# Nanobody substitutions at the interface with ribosome-binding factor A

The target is ribosome-binding factor A from Terriglobia, possibly a single domain of it: MIVPIAATKLPQINAVITEVVTELSPDVVHIRYDIAHDWSGDLAIFFRVLLSDEAGNSRLQDVTTKLVRRLEERLDFPEMGLFAYYNFRSVSEQAVLQEKSWA

The starting nanobody, numbered sequentially rather than by an antibody scheme: QVQLQESGGGLVQAGGSLRLSCAASAAGFVVLNMGWYRQAPGKERAAAAAAFLAGSTAAADSVKGRFTISRDNAKNTVYLQMNSLKPEDTAVYYCAANVVGRGSDLYWGQGTQVTVSS

This is the structural model for those sequences.
């Protein structure tokens, strides 16, 4: 059975996520993700990032840029065969929308 | 408002070179990953190359060694240097960007035609 290279990297991805969330606390509350094919058929990682209301309201550009740079500096997505997509939501937005994949 | 503007396409003989540019205008938004996709006649749109915000790049196997993507983060601009062009590289080339802000997380340019004659 051939296992995609991205599947062998899940422990590394999870460890880096834990590090980055800790470093950017309390602005980044948690990060969830799925690995799936994107609309063009390429394998991708889809990040769902929950931000504090303060980060989302007043520091969105700074926090998101910082987060993405730290993830991409520590995770070589091209080597893993992945594109990467990022979606962001504040705690208050999630409280209204209540989508389980963001919990 | 987010807009992507491609330029640099055209007609070129096999073995030749072209350089594509794509500038993202995204005031009030953060431009994350950018890339180039292509759609040949009768085929699905497929990834050609991607430039990540932190500087790493990827290219499809069919173009590795011939196409080089580079990025200027200060200008939110990505470039595709295409060398040793082949007739099978004939396609509409689209720029795409993952942009954070309000609305959709992926934006597309209108495309630029590249035609490689034998």
């Amino acid at each position: 059975m051939i296992v995609p290279i991205a599947a062998t990297k899940l422990p590394q991805i999870n460890a880096v996520i834990t590090e980055v969330v800790t470093e950017l606390s309390p602005d980044v509350v948690h990060i969830r993700y799925d690995i799936a094919h994107d609309w063009s058929g390429d394998l991708a990682i889809f990040f769902r990032v929950l931000l504090s209301d303060e980060a989302g309201n007043s520091r969105l550009q700074d926090v998101t840029t910082k987060l993405v740079r730290r993830l991409e500096e520590r995770l070589d997505f091209p080597e893993m065969g992945l594109f990467a997509y990022y979606n962001f939501r504040s705690v208050s937005e999630q409280a209204v929308l209540q989508e389980k994949s963001w919990a | 408002q987010v807009q992507l503007q491609e330029s640099g396409g055209g007609l070129v003989q096999a073995g030749g070179s072209l350089r594509l540019s794509c500038a993202a205008s995204a005031a009030g938004f953060v431009v994350l990953n950018m890339g180039w996709y292509r759609q040949a006649p009768g085929k699905e749109r497929a990834a050609a190359a991607a430039a990540f915000l932190a500087g790493s790049t990827a290219a499809a196997d069919s173009v590795k060694g011939r196409f080089t993507i580079s990025r200027d983060n200060a200008k939110n601009t990505v470039y595709l240097q295409m060398n040793s062009l082949k007739p099978e590289d004939t396609a509409v080339y689209y720029c795409a960007a993952n942009v954070v802000g309000r609305g959709s997380d992926l934006y597309w340019g209108q495309g630029t035609q590249v035609t490689v004659s034998s």

All structures and binding effects here come from prediction, so treat them as plausible estimates rather than measurements.

## Around the target's Pro78, Gln61 and Asn87

The first candidate changes alanine 58 to tryptophan in CDR2 and is expected to be a stronger binder. Alanine reaches only the target's Pro78, while tryptophan covers both Pro78 and Phe83. The broad indole ring probably buries nonpolar surface that a methyl group leaves open. This becomes the working design.

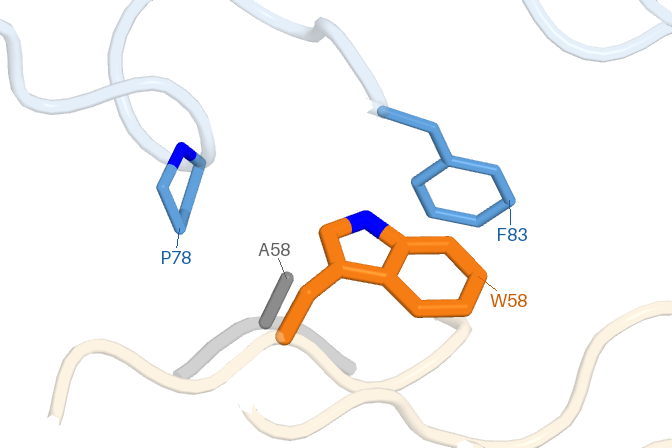
Alanine 58 to tryptophan beside the target's Pro78 and Phe83, with the old side chain gray, the new one orange and the target blue. Throughout, dashed lines are the polar contacts of just the one model drawn; the discussion ignores those that don't recur across predictions.

In CDR1, phenylalanine 29 to leucine with valine 30 to arginine gives a large predicted loss. Phe29 only grazes the target's Gln61, and Val30 rests against it. The model cannot place the new binder reliably, so no contacts explain the loss, though a long, charged arginine may fit poorly against this helix. Neither substitution is kept.

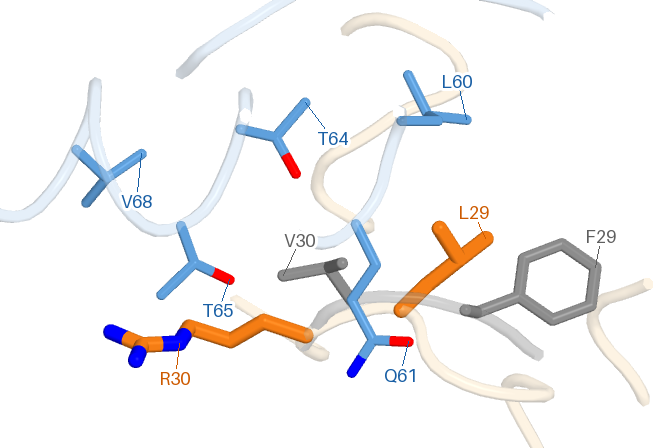
Valine 30 to arginine and phenylalanine 29 to leucine, with the target's Gln61, Thr64 and Thr65.

Threonine 57 to arginine in CDR2, together with serine 104 to asparagine in CDR3, is predicted to be deleterious. Position 57 stays marginal to the target's Pro78. Ser104 sits snugly against the target's Asn87, whereas asparagine only brushes Asn87 and Phe46. That looser fit may be the cost, and the pair is dropped.

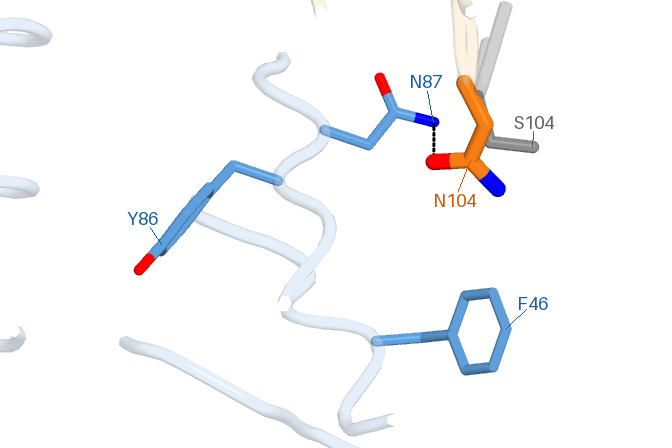
Serine 104 to asparagine near the target's Phe46, Tyr86 and Asn87.

Next come phenylalanine 29 to threonine in CDR1 and glycine 101 to lysine in CDR3, for a predicted gain. Threonine skims the target's Gln61 as phenylalanine does. Gly101 has no stable partner, and lysine makes only faint contact with the target's Asn87 and Phe88. These contacts do little to explain the gain, but both substitutions enter the working design.

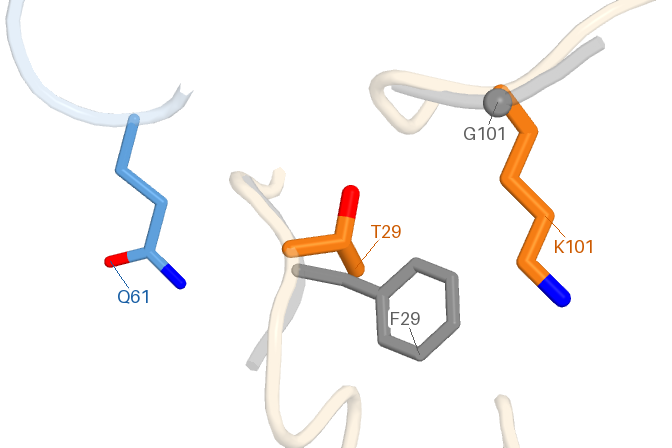
Glycine 101 to lysine and phenylalanine 29 to threonine, with the target's Gln61.

## The Glu72 helix and the neighboring strand

A candidate with valine 30 to leucine in CDR1 and leucine 53 to isoleucine in CDR2 is expected to be a much weaker binder. Leu30 trades the target's Gln61 for Thr64, Thr65 and Val68. Leu53 lies against the target's Val68 and Arg69, and its backbone hydrogen-bonds to Arg69 and Glu72. Isoleucine loses those bonds and barely reaches the helix, perhaps because it branches so close to the backbone. Framework contacts with the target's Trp39 and Phe83 also go, suggesting that the whole binder shifts. The working design stands.

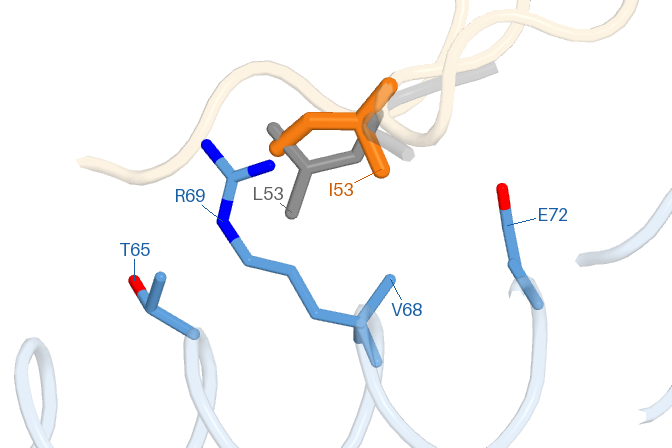
Leucine 53 to isoleucine by the target's Val68, Arg69 and Glu72.

Changing asparagine 33 to lysine in CDR1 and asparagine 98 to tyrosine in CDR3 brings a predicted loss. Asn33 hydrogen-bonds to the backbone of the target's Ala84, while lysine merely grazes Phe83 and Tyr85. Tyr98 makes firmer contact than Asn98, lying against the target's Tyr85 and bonding to the Tyr86 backbone. However, the binder's Val100 leaves the target's Leu60. Either substitution could be responsible, and neither is retained.

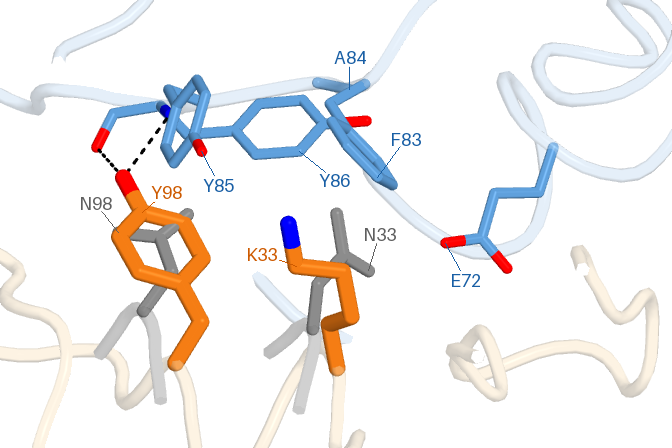
Asparagine 98 to tyrosine and asparagine 33 to lysine near the target's Phe83, Ala84, Tyr85 and Tyr86.

On its own, leucine 53 to tyrosine is predicted to be neutral. The ring lies on the target's Thr65 and Val68, the backbone bond to Glu72 survives, and the residue still hydrogen-bonds to Arg69. There seems to be room for a ring here but little reward, so leucine stays.

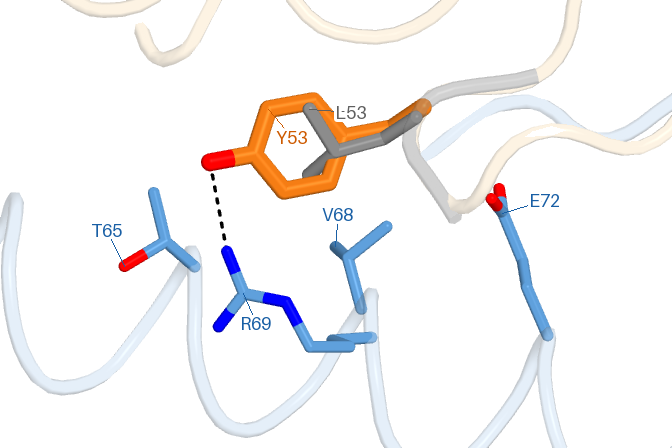
Leucine 53 to tyrosine against the target's Thr65, Val68, Arg69 and Glu72.

Leucine 53 to phenylalanine likewise leaves predicted binding about the same. It covers the target's Thr65 and Val68 and keeps the backbone bond to Glu72, but has no bond to Arg69, which therefore looks dispensable. The working design is unchanged.

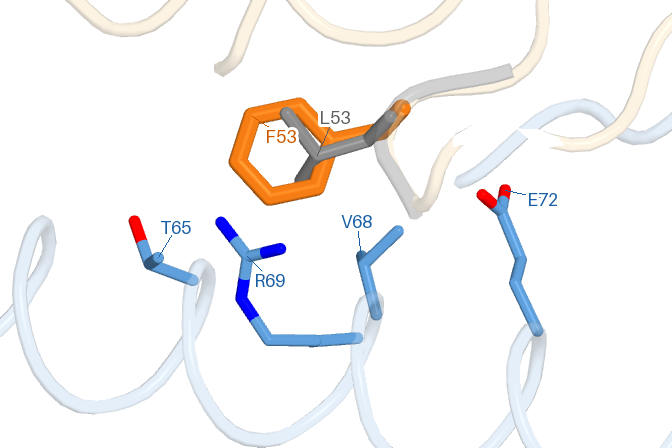
Leucine 53 to phenylalanine against the target's Thr65, Val68, Arg69 and Glu72.

## CDR3 along the strand, CDR2 near Pro78

In CDR3, lysine 101 to proline plus glycine 103 to serine is predicted to be beneficial. Where lysine only brushes the target, proline forms a main-chain hydrogen bond with its Phe88. Ser103 keeps glycine's backbone bond to the target's Asn87, nestles against Tyr86, and bonds to the Tyr86 backbone through both its main chain and its hydroxyl. Both substitutions reduce flexibility and may hold the loop in shape for pairing with the strand. They are carried forward together.

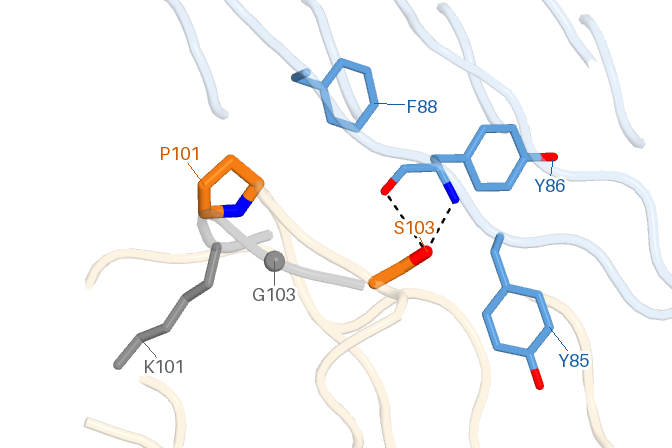
Glycine 103 to serine and lysine 101 to proline by the target's Tyr85, Tyr86 and Phe88, with the old binder laid onto the new pose.

A large predicted loss follows from alanine 54 to aspartate in CDR2 with valine 100 to alanine in CDR3, and the pair is discarded. Ala54 touches the target's Glu72 and bonds to it through the backbone, while Val100 sits among the target's Leu60, Thr64 and Phe88. No trustworthy complex emerges for this candidate. Plausibly, aspartate repels Glu72, alanine underfills the nonpolar site, or both.

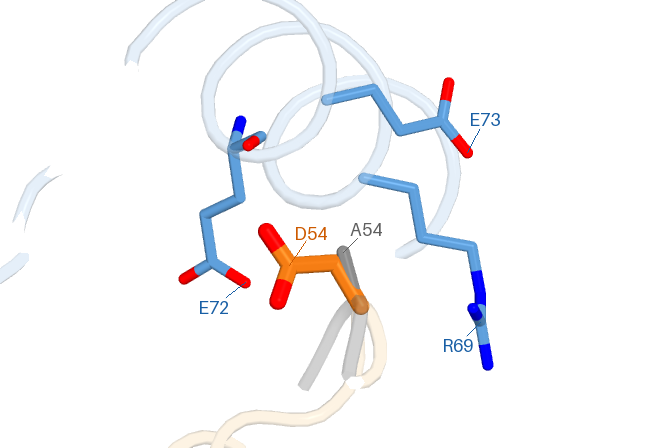
Alanine 54 to aspartate near the target's Arg69, Glu72 and Glu73, with the variant laid onto the earlier design's pose.

Leucine 53 to isoleucine, now paired with valine 100 to threonine, is expected to make a far weaker binder. Ile53 still contacts the target's Val68 and Arg69 but again lacks the backbone bond to Glu72. Thr100 keeps the target's Thr64 and Phe88 and loses Leu60, as might happen when a hydroxyl replaces a methyl in a greasy spot. Both are plausible causes, and neither is kept.

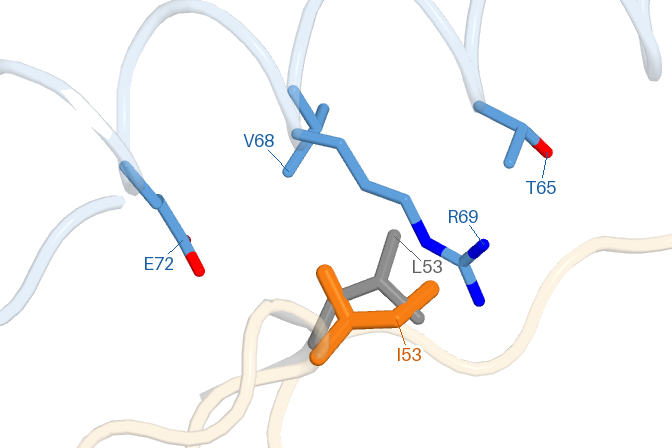
Leucine 53 to isoleucine beside the target's Val68, Arg69 and Glu72.

Within CDR2, phenylalanine 52 to isoleucine with serine 56 to asparagine is predicted to be strongly deleterious. Phe52 spans the target's Glu72, Phe77, Pro78 and Phe83, and Ser56 leans on Pro78. The candidate's placement is too uncertain to show what replaces these contacts, so the working design keeps both residues.

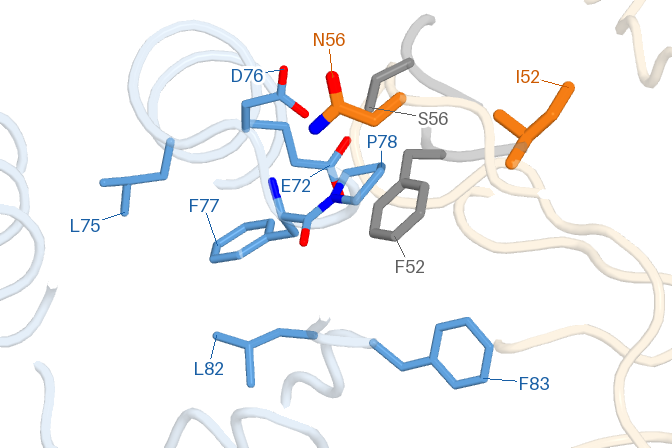
Phenylalanine 52 to isoleucine and serine 56 to asparagine near the target's Glu72, Phe77, Pro78 and Phe83, with the variant laid onto the earlier design's pose.

Asparagine 98 to glutamine, alone in CDR3, yields a predicted gain. Asparagine hardly reaches the target's Ala84 and Tyr85, whereas glutamine bonds to the Ala84 backbone and lies against Tyr85. The extra methylene apparently brings the amide within range. The binder's Asn33 also gains a bond to the target's Glu72, although its Phe52 loses contact with the target's Phe83. Gln98 joins the working design.

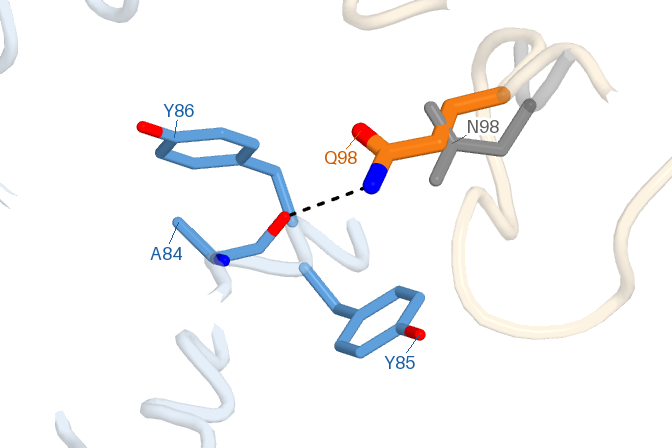
Asparagine 98 to glutamine along the target's Ala84, Tyr85 and Tyr86.

By itself, phenylalanine 52 to isoleucine produces a large predicted loss. Isoleucine keeps the target's Glu72 and Pro78 but misses Phe77. The binder's Trp58 also leaves Pro78, and its Asn33 loses the Glu72 bond. The ring seems both to fill this site and to support its neighbors, and this substitution could account for the earlier loss alongside Asn56. Phe52 stays.

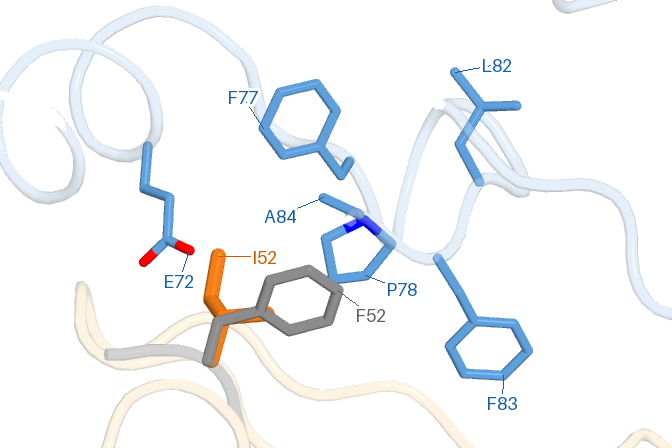
Phenylalanine 52 to isoleucine among the target's Glu72, Phe77, Pro78 and Phe83.

With arginine 102 to isoleucine in CDR3, the candidate is expected to be a weaker binder. Arginine only skirts the target's Tyr86 and Asn87, and isoleucine has no lasting contact. Yet the flanking Pro101 and Ser103 lose their bonds to the target's Phe88 and Tyr86 backbone. Position 102 probably matters through loop shape, so arginine is retained.

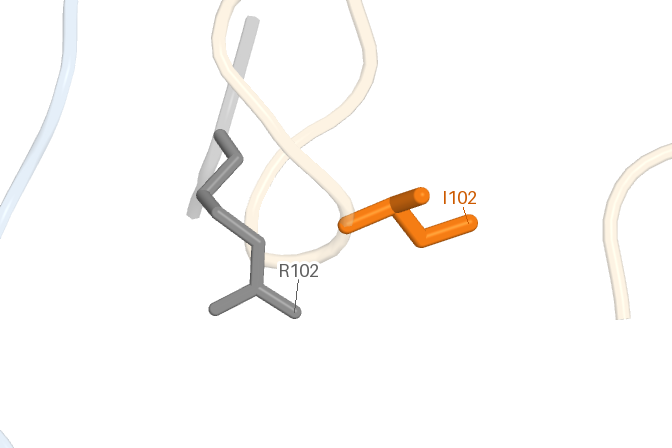
Arginine 102 to isoleucine, with the old binder laid onto the new pose and no target residue close enough to draw.

## Position 54 beside Glu72

Combining alanine 54 to glycine and tryptophan 58 to isoleucine is predicted to be deleterious. Glycine keeps the backbone bond to the target's Glu72 but loses the methyl contact. Ile58 still reaches the target's Pro78 and Phe83, presumably covering less of them than tryptophan. Either reduction in size could matter, and both are set aside.

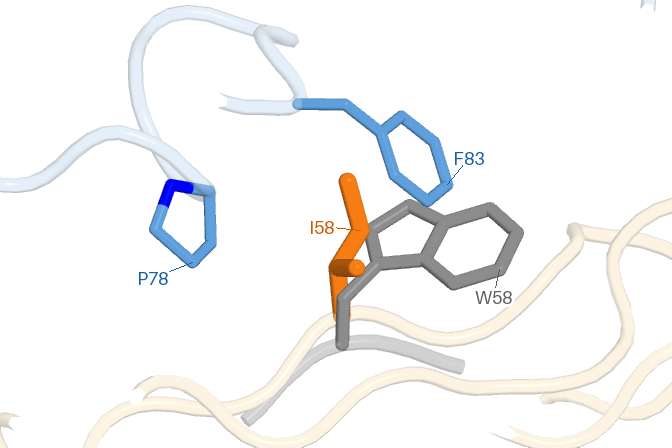
Tryptophan 58 to isoleucine over the target's Pro78 and Phe83.

Alanine 54 to methionine with leucine 106 to phenylalanine in CDR3 gives a large predicted loss, and is not adopted. Methionine keeps the Glu72 contacts and adds the target's Arg69, but the binder's Leu53 loses Arg69 and its Asn33 loses Glu72. Phe106 meets the target's Trp39 and Tyr85 just as leucine does. Crowding at either site may displace the binder.

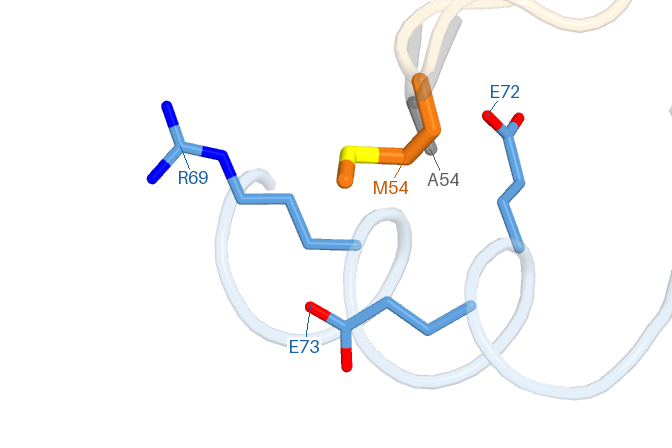
Alanine 54 to methionine near the target's Arg69, Glu72 and Glu73.

Glycine 28 to leucine in CDR1 with alanine 54 to lysine is expected to make a much weaker binder. Gly28 lightly touches the target's Gln61, and Ala54 sits against its Glu72. Lysine might seem a natural partner for that glutamate, but the model finds no dependable binding arrangement. Added bulk at either position could be responsible, and the working design stands.

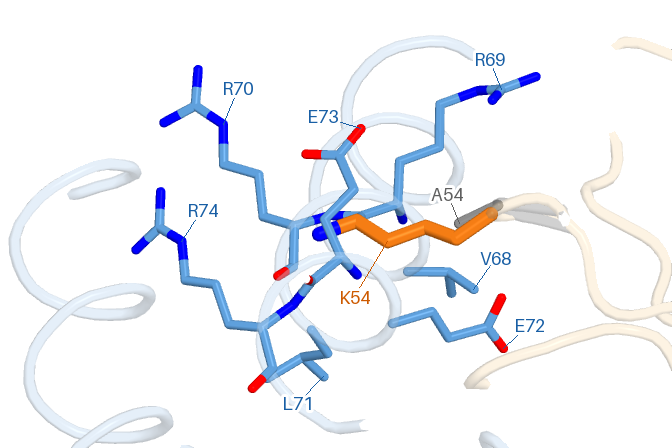
Alanine 54 to lysine near the target's Arg69, Glu72 and Glu73, with the variant laid onto the earlier design's pose.

## The complete interface

The best design carries Thr29, Trp58, Gln98, Pro101 and Ser103. It is expected to be a far stronger binder than the start, and its interface is confidently modelled.

Its sequence: QVQLQESGGGLVQAGGSLRLSCAASAAGTVVLNMGWYRQAPGKERAAAAAAFLAGSTWAADSVKGRFTISRDNAKNTVYLQMNSLKPEDTAVYYCAAQVVPRSSDLYWGQGTQVTVSS

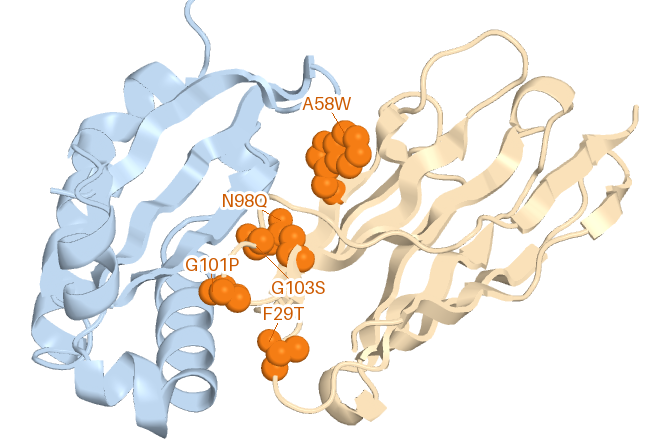
The whole final complex, with the target pale blue, the binder pale orange and side chains that differ from the start as orange spheres.

## What this target wants

The predictions favor aromatic rings over the target's Phe77, Pro78 and Phe83 patch, supplied by the binder's Phe52 and Trp58. Along the target's helix, they favor leucine or an aromatic residue at binder position 53 and alanine at 54, both with backbone bonds to Glu72. Every candidate with Ile53, or with a replacement for Ala54 or Val30, shows a predicted loss, though each also carries another substitution.

Along the target's strand from Ala84 to Phe88, the predictions favor hydrogen bonds to the backbone. Gln98 has the reach, Pro101 and Ser103 pair with the strand, and Arg102 appears to support the loop. Small Ser104 beside the target's Asn87 and nonpolar Val100 against its Leu60 and Phe88 look worth keeping. The binder's Tyr37, Arg45, Leu106 and Trp108 surround the target's Trp39, although of these only Leu106 is varied.

The changes to avoid, as far as the predictions go, are removing the ring at 52, placing isoleucine at 53 or 102, and making position 100 smaller or more polar. Be wary of added bulk or charge at 30 and 54, even when a nearby target charge looks inviting.